Side-chain replacements in a nanobody against a SnoaL-like domain

The target is a SnoaL-like domain from Enterobacterales: MSKETQIVIDALREIITNPQHEEEKIARYFSPDYQQQVDGKRLDYQGFIGHMALLKTLTSRMSLSVLAIAGDGNTVFTHHHVKVDKKSGQRSEIAVMARFTLASGRILRCDELTHLLVGELEDRDLGSRG

The starting nanobody, numbered sequentially rather than by an antibody scheme, is: EVQVVESGGGLVQPGGSLRLSCAASGFSFSFSTVDIGWYRQAPGNQHERVAIIRSSGSTEYPDSVKGRFTISRDNAKNTGYLQMNSLKSEDTAVYYCATTIWLVGKVGITYWGQGTQVTVSS

This is the structural model for those sequences.
């Protein structure tokens, strides 16, 4: 496993499975110039940090399953699943196809496509139309 | 605690106009990241979505209201709006605002208002 693929796995494990929002740990894996695009929605580093904090306040648990990972130089691709347990008691699961771009040992960019596997129809309807 | 409150409903004659407001409060994050939708339900009918405005600013309308209804947002005031023109008797319904914050991809949480009555009658 390349250094680049290991960085991505460790970053995903931190942001998804750590129940606490720890910005110091996130900064170890993500560049301050980080740019994210998920299904066409863009965030910069500060937007990403704020979003992660919100996730931890609204969820009781999130789980990661990495089905496949491959890297070539500073580009890493993943196929992974995320299970989300909302504090309401509702559960959702998504499939994610992601491309990560690294620079200087940290993630500089992430481009994701997601697909809802388990969840309420309203979430899927609103998301599929955006 | 997040709250969503609709206002601006009422009685109006056919051909008239109303402007609904959707005031959101209690968010610990930027309202600009939220998608806003308007839904309506008449007695005996299922909910019908009548407008969506995404965080990107893009909008969608069903054919039943296209050209007559316009959704907009003021992110500084945490408020969405639905301008309803050329109202018809079939637009009579309770109108609900829904705001959605997306958690992970297409997984989100939707907050609903309690509704505001719109009645179109001569």

All structures and outcomes here are computed predictions, not measurements, and real binding may differ.

The first candidate carries Val104Asp in CDR3 and is predicted to bind far worse than its parent, the best design so far. In the parent, the valine sits against the target's Leu55, Val82, Val84 and Ile94. With aspartate, the nanobody has no reliable predicted placement. A charged carboxylate is costly to take out of water, and these hydrocarbon side chains probably offer nothing in return.

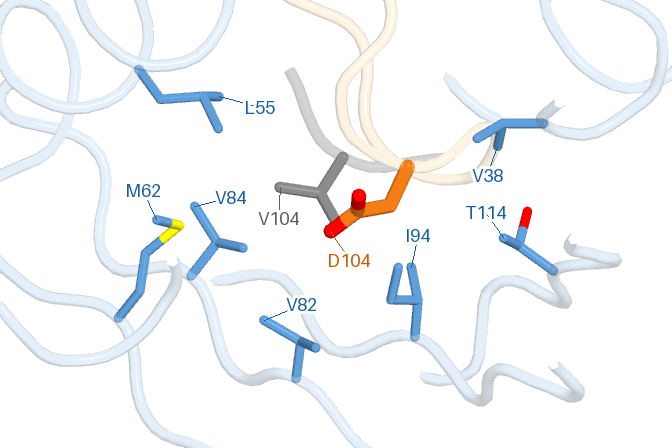
Val104Asp laid onto the parent's pose, with the old side chain in gray, the new one in orange and target residues, including Leu55, Val82, Val84 and Ile94, in blue. These views use one predicted model apiece and draw its polar contacts as dashes; the text follows the consensus of the predictions, so the two can differ.

Arg54Lys, in CDR2, is predicted to be neutral. The arginine rests against the target's last residue, Gly130, whereas the lysine finds no lasting partner. Elsewhere, binder Trp102 picks up target Arg124, and binder Lys106 adds a backbone hydrogen bond to target Thr114. The lost contact may be minor or offset by these gains, and the parent is kept.

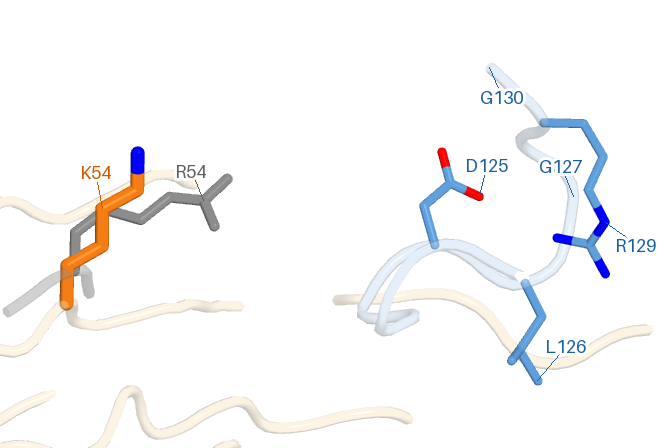
Arg54Lys beside target Leu126, Arg129 and Gly130.

With Leu103Ile in CDR3, computed binding goes down. The leucine lies against Leu55 and Leu58 on a target helix, while its backbone hydrogen-bonds to target His51. The isoleucine candidate cannot be placed with confidence and is dropped. The two side chains are alike in size and hydrophobicity, so shape is the likely cause: isoleucine branches right next to the backbone.

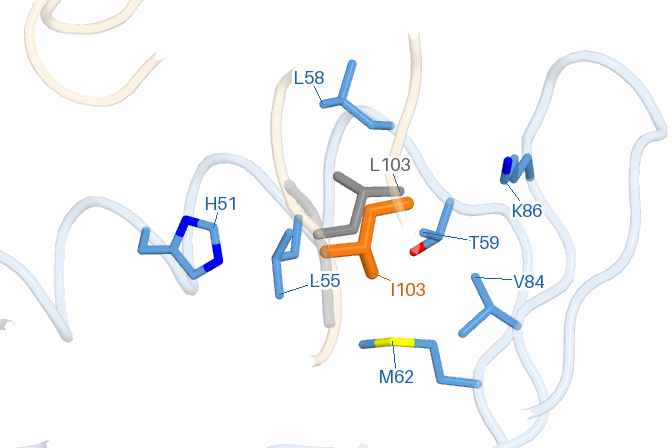
Leu103Ile with target His51, Leu55 and Leu58.

The predicted effect of Thr33Tyr, in CDR1, is positive. Neither residue holds a steady contact with the target, so direct contacts do not explain the gain. The pose shifts, however, and binder Arg49 gains a hydrogen bond to the backbone of target Asp123, while binder Arg54 forms a salt bridge with the same aspartate. Binder Lys106 also adds a backbone hydrogen bond to target Thr114. The tyrosine may act indirectly, by changing how the nanobody sits. This candidate becomes the parent.

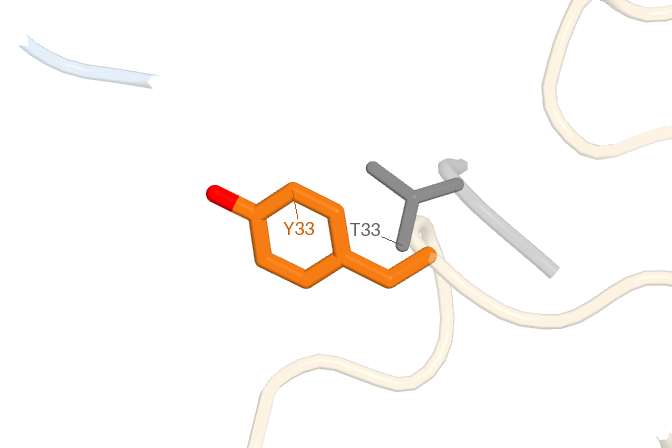
Thr33Tyr, with no target residue near enough to be drawn.

Leu103Val, in CDR3, is predicted to be strongly deleterious. In this parent the leucine touches target Leu55, Leu58 and Lys86 and keeps its backbone bond to His51; with valine, no dependable pose emerges. Valine shares isoleucine's early branch and is also shorter, which suggests that the site needs both the shape and the reach of leucine. Leu103 stays.

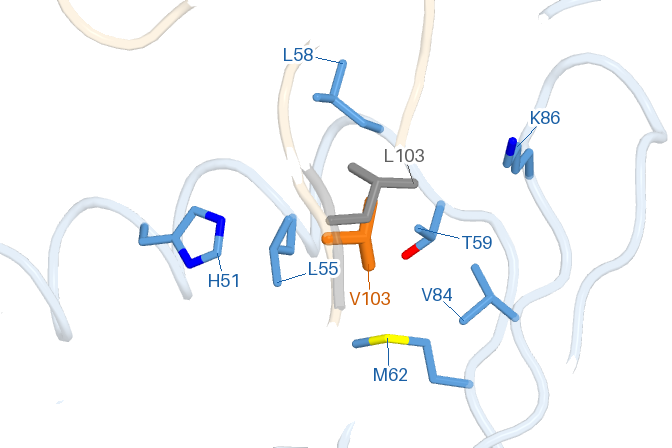
Leu103Val with target His51, Leu55, Leu58 and Lys86.

The next candidate, Val104Leu in CDR3, is predicted to bind better. The valine touches target Leu55, Val84 and Ile94, whereas the leucine, in a shifted pose, keeps only Leu55. In CDR1, Phe29 gains target Gly50 and His51, and Tyr33 now hydrogen-bonds to the backbone of target Asp44. The two links to target Asp123 are lost, as is the contact between binder Thr100 and target Glu122. The longer side chain keeps the site hydrophobic and may help by seating CDR1 more closely. The new parent carries both Tyr33 and Leu104.

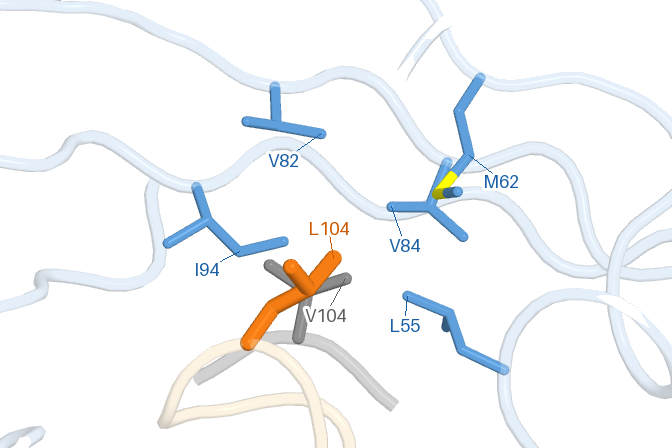
Val104Leu with target Leu55, Met62, Val84 and Ile94.

Leu104Asp, at the same position, sends computed binding sharply down. The leucine's contact with target Leu55 gives way to a complex too uncertain to interpret. As with Val104Asp, the probable cause is a charge facing a hydrophobic patch, and the leucine is retained.

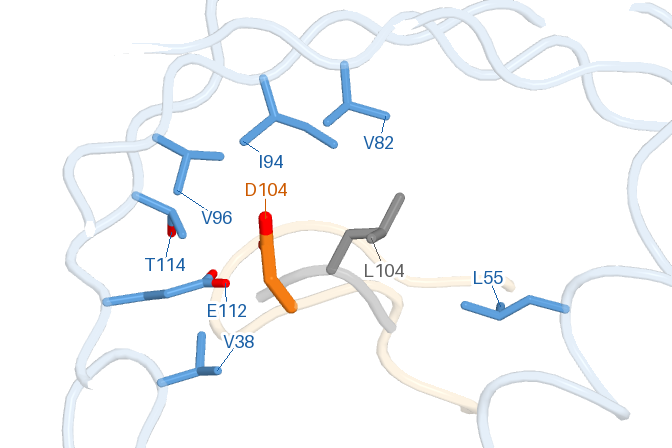
Leu104Asp with target Val38, Leu55, Val82 and Ile94.

For Ser55Gln, in CDR2, the predicted effect is strongly negative. Both side chains only graze target Lys41, so the local contacts leave the loss unexplained. The pose moves: Val107, Gly108 and Ile109 in CDR3 gain contacts with target Val84 or Lys86, while binder Phe29 loses target Gly50 and His51, and binder Tyr33 loses target Leu43. Giving up CDR1 packing for these CDR3 contacts appears to be a poor exchange. The parent is unchanged.

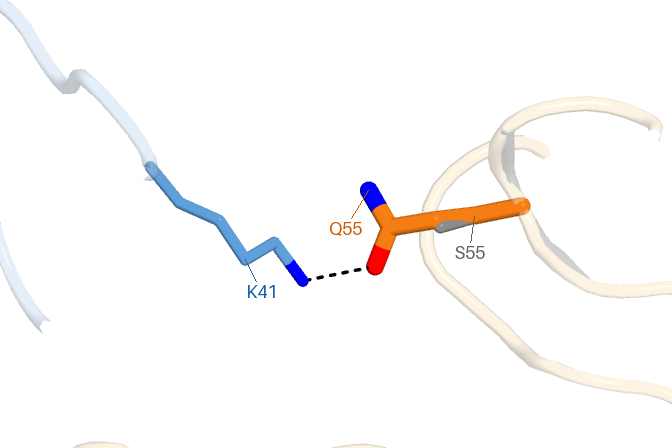
Ser55Gln near target Lys41, with the parent laid onto the new pose.

Trp102Phe, in CDR3, leaves computed binding about level. The tryptophan leans on target Lys41, and the phenylalanine on target Arg124 instead. An aromatic ring can lie along the long side chain of either basic residue, so one contact plausibly substitutes for the other. With nothing gained, the tryptophan remains.

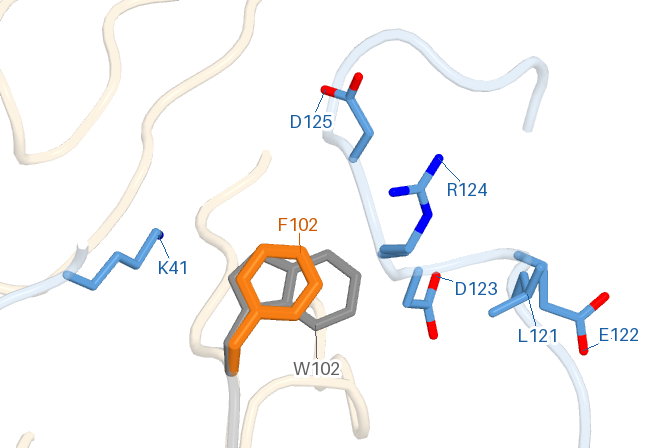
Trp102Phe with target Lys41, Leu121 and Arg124.

The candidate with Phe29Thr in CDR1 is predicted to bind worse. The phenylalanine covers Gly50, His51 and Leu54 on the target helix. Threonine keeps the first two and adds a hydrogen bond to His51, but does not reach Leu54. Binder Tyr33 also loses its bond to the backbone of target Asp44, and framework Trp112 loses target Arg129. The added hydrogen bond seems not to repay these losses, and the replacement is discarded.

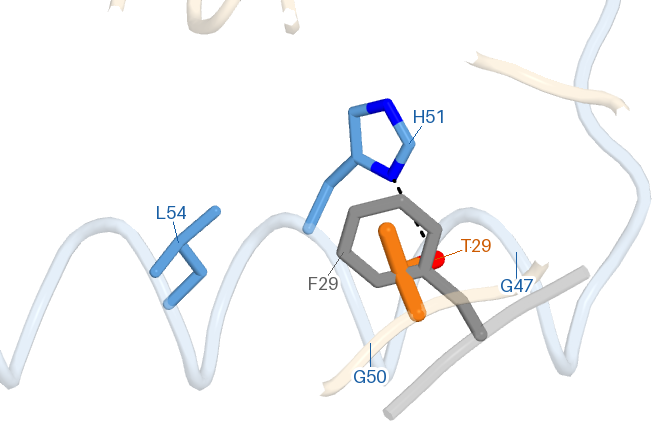
Phe29Thr with target Gly47, Gly50, His51 and Leu54.

Lys106Gly, in CDR3, has a large negative predicted effect. The lysine forms a salt bridge with target Asp39, hydrogen-bonds to both the backbone and side chain of Thr114, and lies against Thr114 and Leu116. With glycine, the nanobody has no trustworthy pose. Removing the side chain probably takes away an anchor and may also loosen the loop, so Lys106 stays.

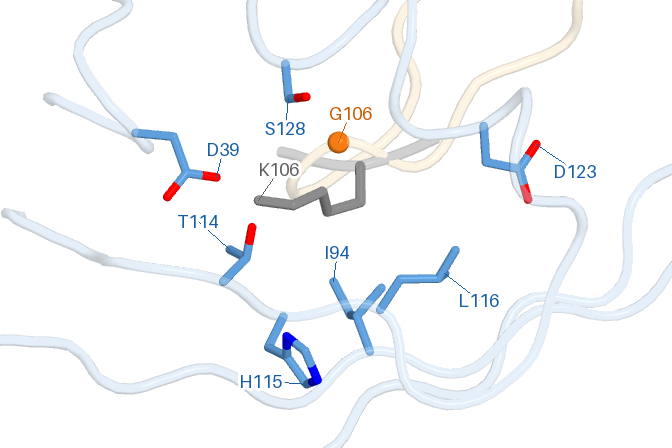
Lys106Gly with target Asp39, Thr114 and Leu116.

Phe29Tyr, in CDR1, is predicted to be deleterious. Of the phenylalanine's three target partners, tyrosine holds Leu54 but loses Gly50 and His51. Binder Tyr33 and Trp112 lose the same contacts as with threonine. A glycine in a helix lets a ring come very close, and there may be no comfortable place for an extra hydroxyl. The parent keeps its phenylalanine.

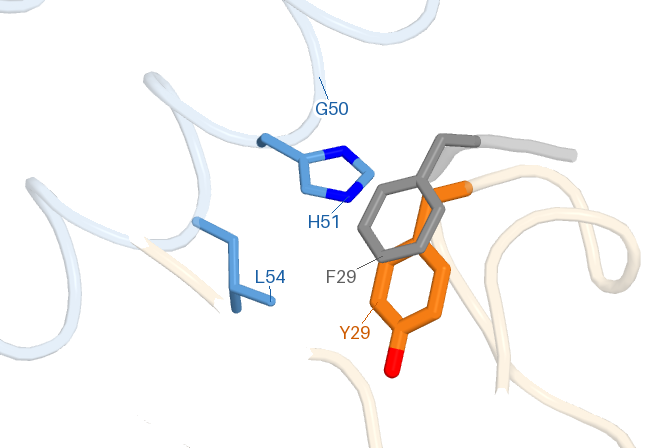
Phe29Tyr with target Gly50, His51 and Leu54.

With Leu104Gln in CDR3, the nanobody is predicted to bind much worse. The glutamine touches target Met62 and Ile94 in place of Leu55, which likely leaves its amide short of hydrogen-bond partners. The pose also shifts. Binder Leu103 gains target Leu58, and binder Val107 gains target Val84 and Ser92, but CDR1 loses its contacts from Phe29 to Gly50 and His51 and from Tyr33 to Leu43. This candidate is set aside.

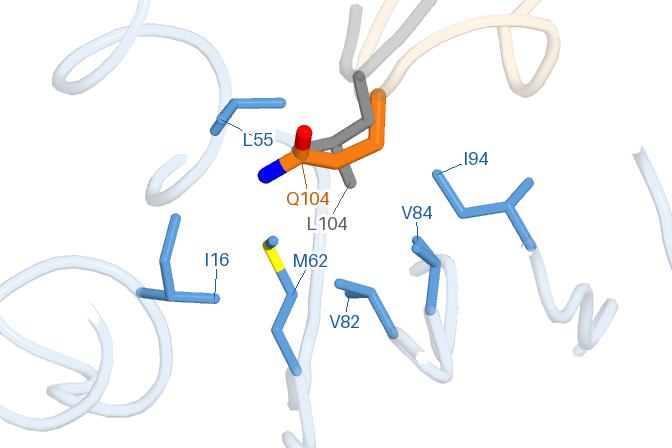
Leu104Gln with target Leu55, Met62 and Ile94.

Leu104Phe, again in CDR3, lowers computed binding greatly. Where leucine touches only target Leu55, the ring also reaches Ile16, Met62, Val82, Val84 and Ile94. Binder Gly108 and Ile109 gain target Lys86, and binder Leu103 loses target Leu54. These mostly added contacts do not explain the result. The rigid ring may be too bulky to fit without strain, and touching more residues need not mean fitting better. Leu104 is kept.

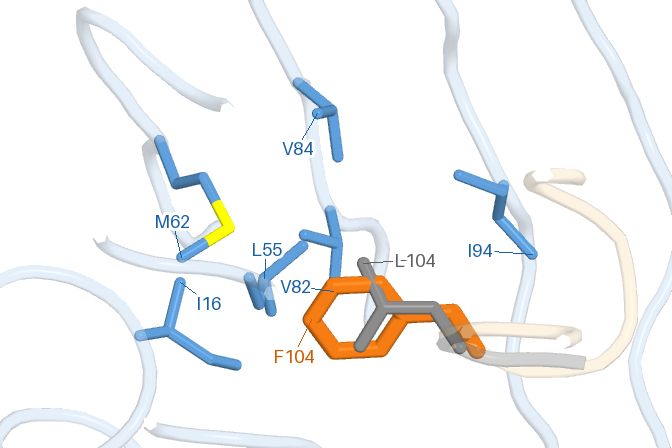
Leu104Phe among target Ile16, Leu55, Met62, Val82, Val84 and Ile94.

The predicted effect of Thr110Arg, in CDR3, is negative. The threonine only brushes target Glu122 and Asp123. Despite these acidic neighbours, the arginine forms no salt bridge; its backbone instead hydrogen-bonds to the backbones of target Glu122 and Arg124. The pose shifts, with the same gains for binder Leu103 and Val107 and the same CDR1 losses as in Leu104Gln. Those losses probably outweigh the new bonds, and the parent stands.

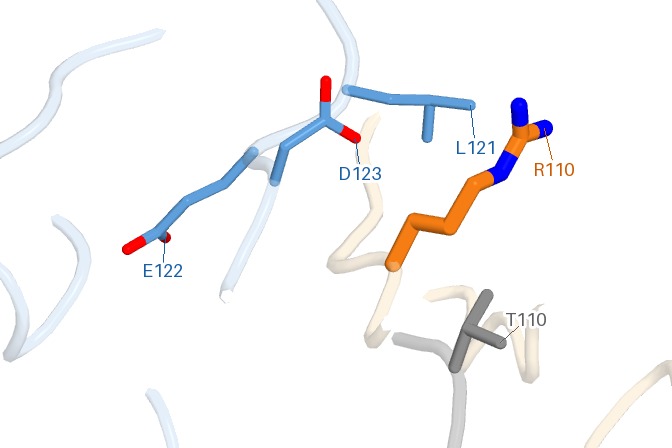
Thr110Arg with target Leu121, Glu122 and Asp123.

Ile109Val, in CDR3, is predicted to be beneficial. Both side chains rest on target Leu58, so the contacts do not show why. Valine may preserve the hydrophobic contact while fitting more easily with one carbon fewer. This replacement is carried forward.

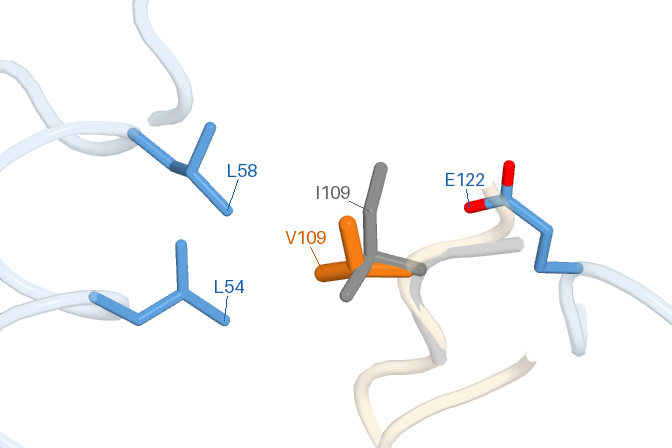
Ile109Val with target Leu54, Leu58 and Glu122.

The best design overall combines Thr33Tyr, Val104Leu and Ile109Val. It has a confidently modelled interface and is predicted to bind far better than the starting nanobody. Its sequence is: EVQVVESGGGLVQPGGSLRLSCAASGFSFSFSYVDIGWYRQAPGNQHERVAIIRSSGSTEYPDSVKGRFTISRDNAKNTGYLQMNSLKSEDTAVYYCATTIWLLGKVGVTYWGQGTQVTVSS

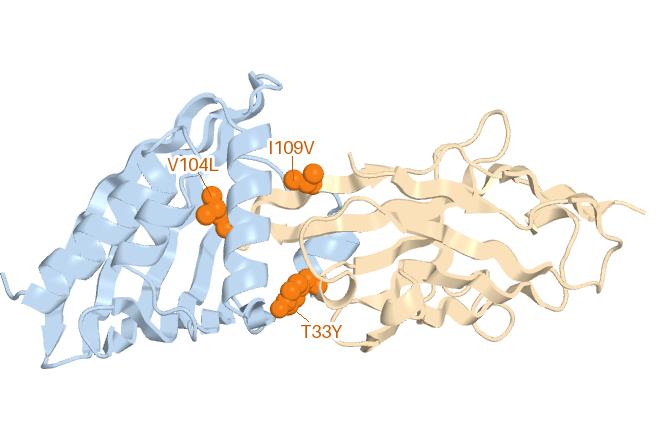
The whole final complex, with the target in pale blue, the binder in pale orange, and Tyr33, Leu104 and Val109 as orange spheres.

The predictions favor a binder that covers the target helix from Gly50 to Leu58 with nonpolar side chains, here Phe29, Ile101, Leu103, Leu104 and Val109. Shape matters as well as hydrophobicity. They prefer phenylalanine to threonine or tyrosine at binder position 29, leucine to early-branching residues at 103 and 104, and valine to isoleucine at 109.

Around this core, they favor a lysine at 106 to engage target Asp39 and Thr114, and a tyrosine at 33, which in the final design lies against target Leu43, Gly47 and His51 and hydrogen-bonds to Asp44. Binder Asp35 pairs with target Lys41, though its contribution is untested. Binder positions 54 and 102 each tolerate a conservative replacement.

The predictions disfavor a charged, polar or aromatic residue at 104, glycine at 106, glutamine at 55 and arginine at 110. More broadly, they count against replacements that gain CDR3 contacts at the cost of CDR1's hold on the target.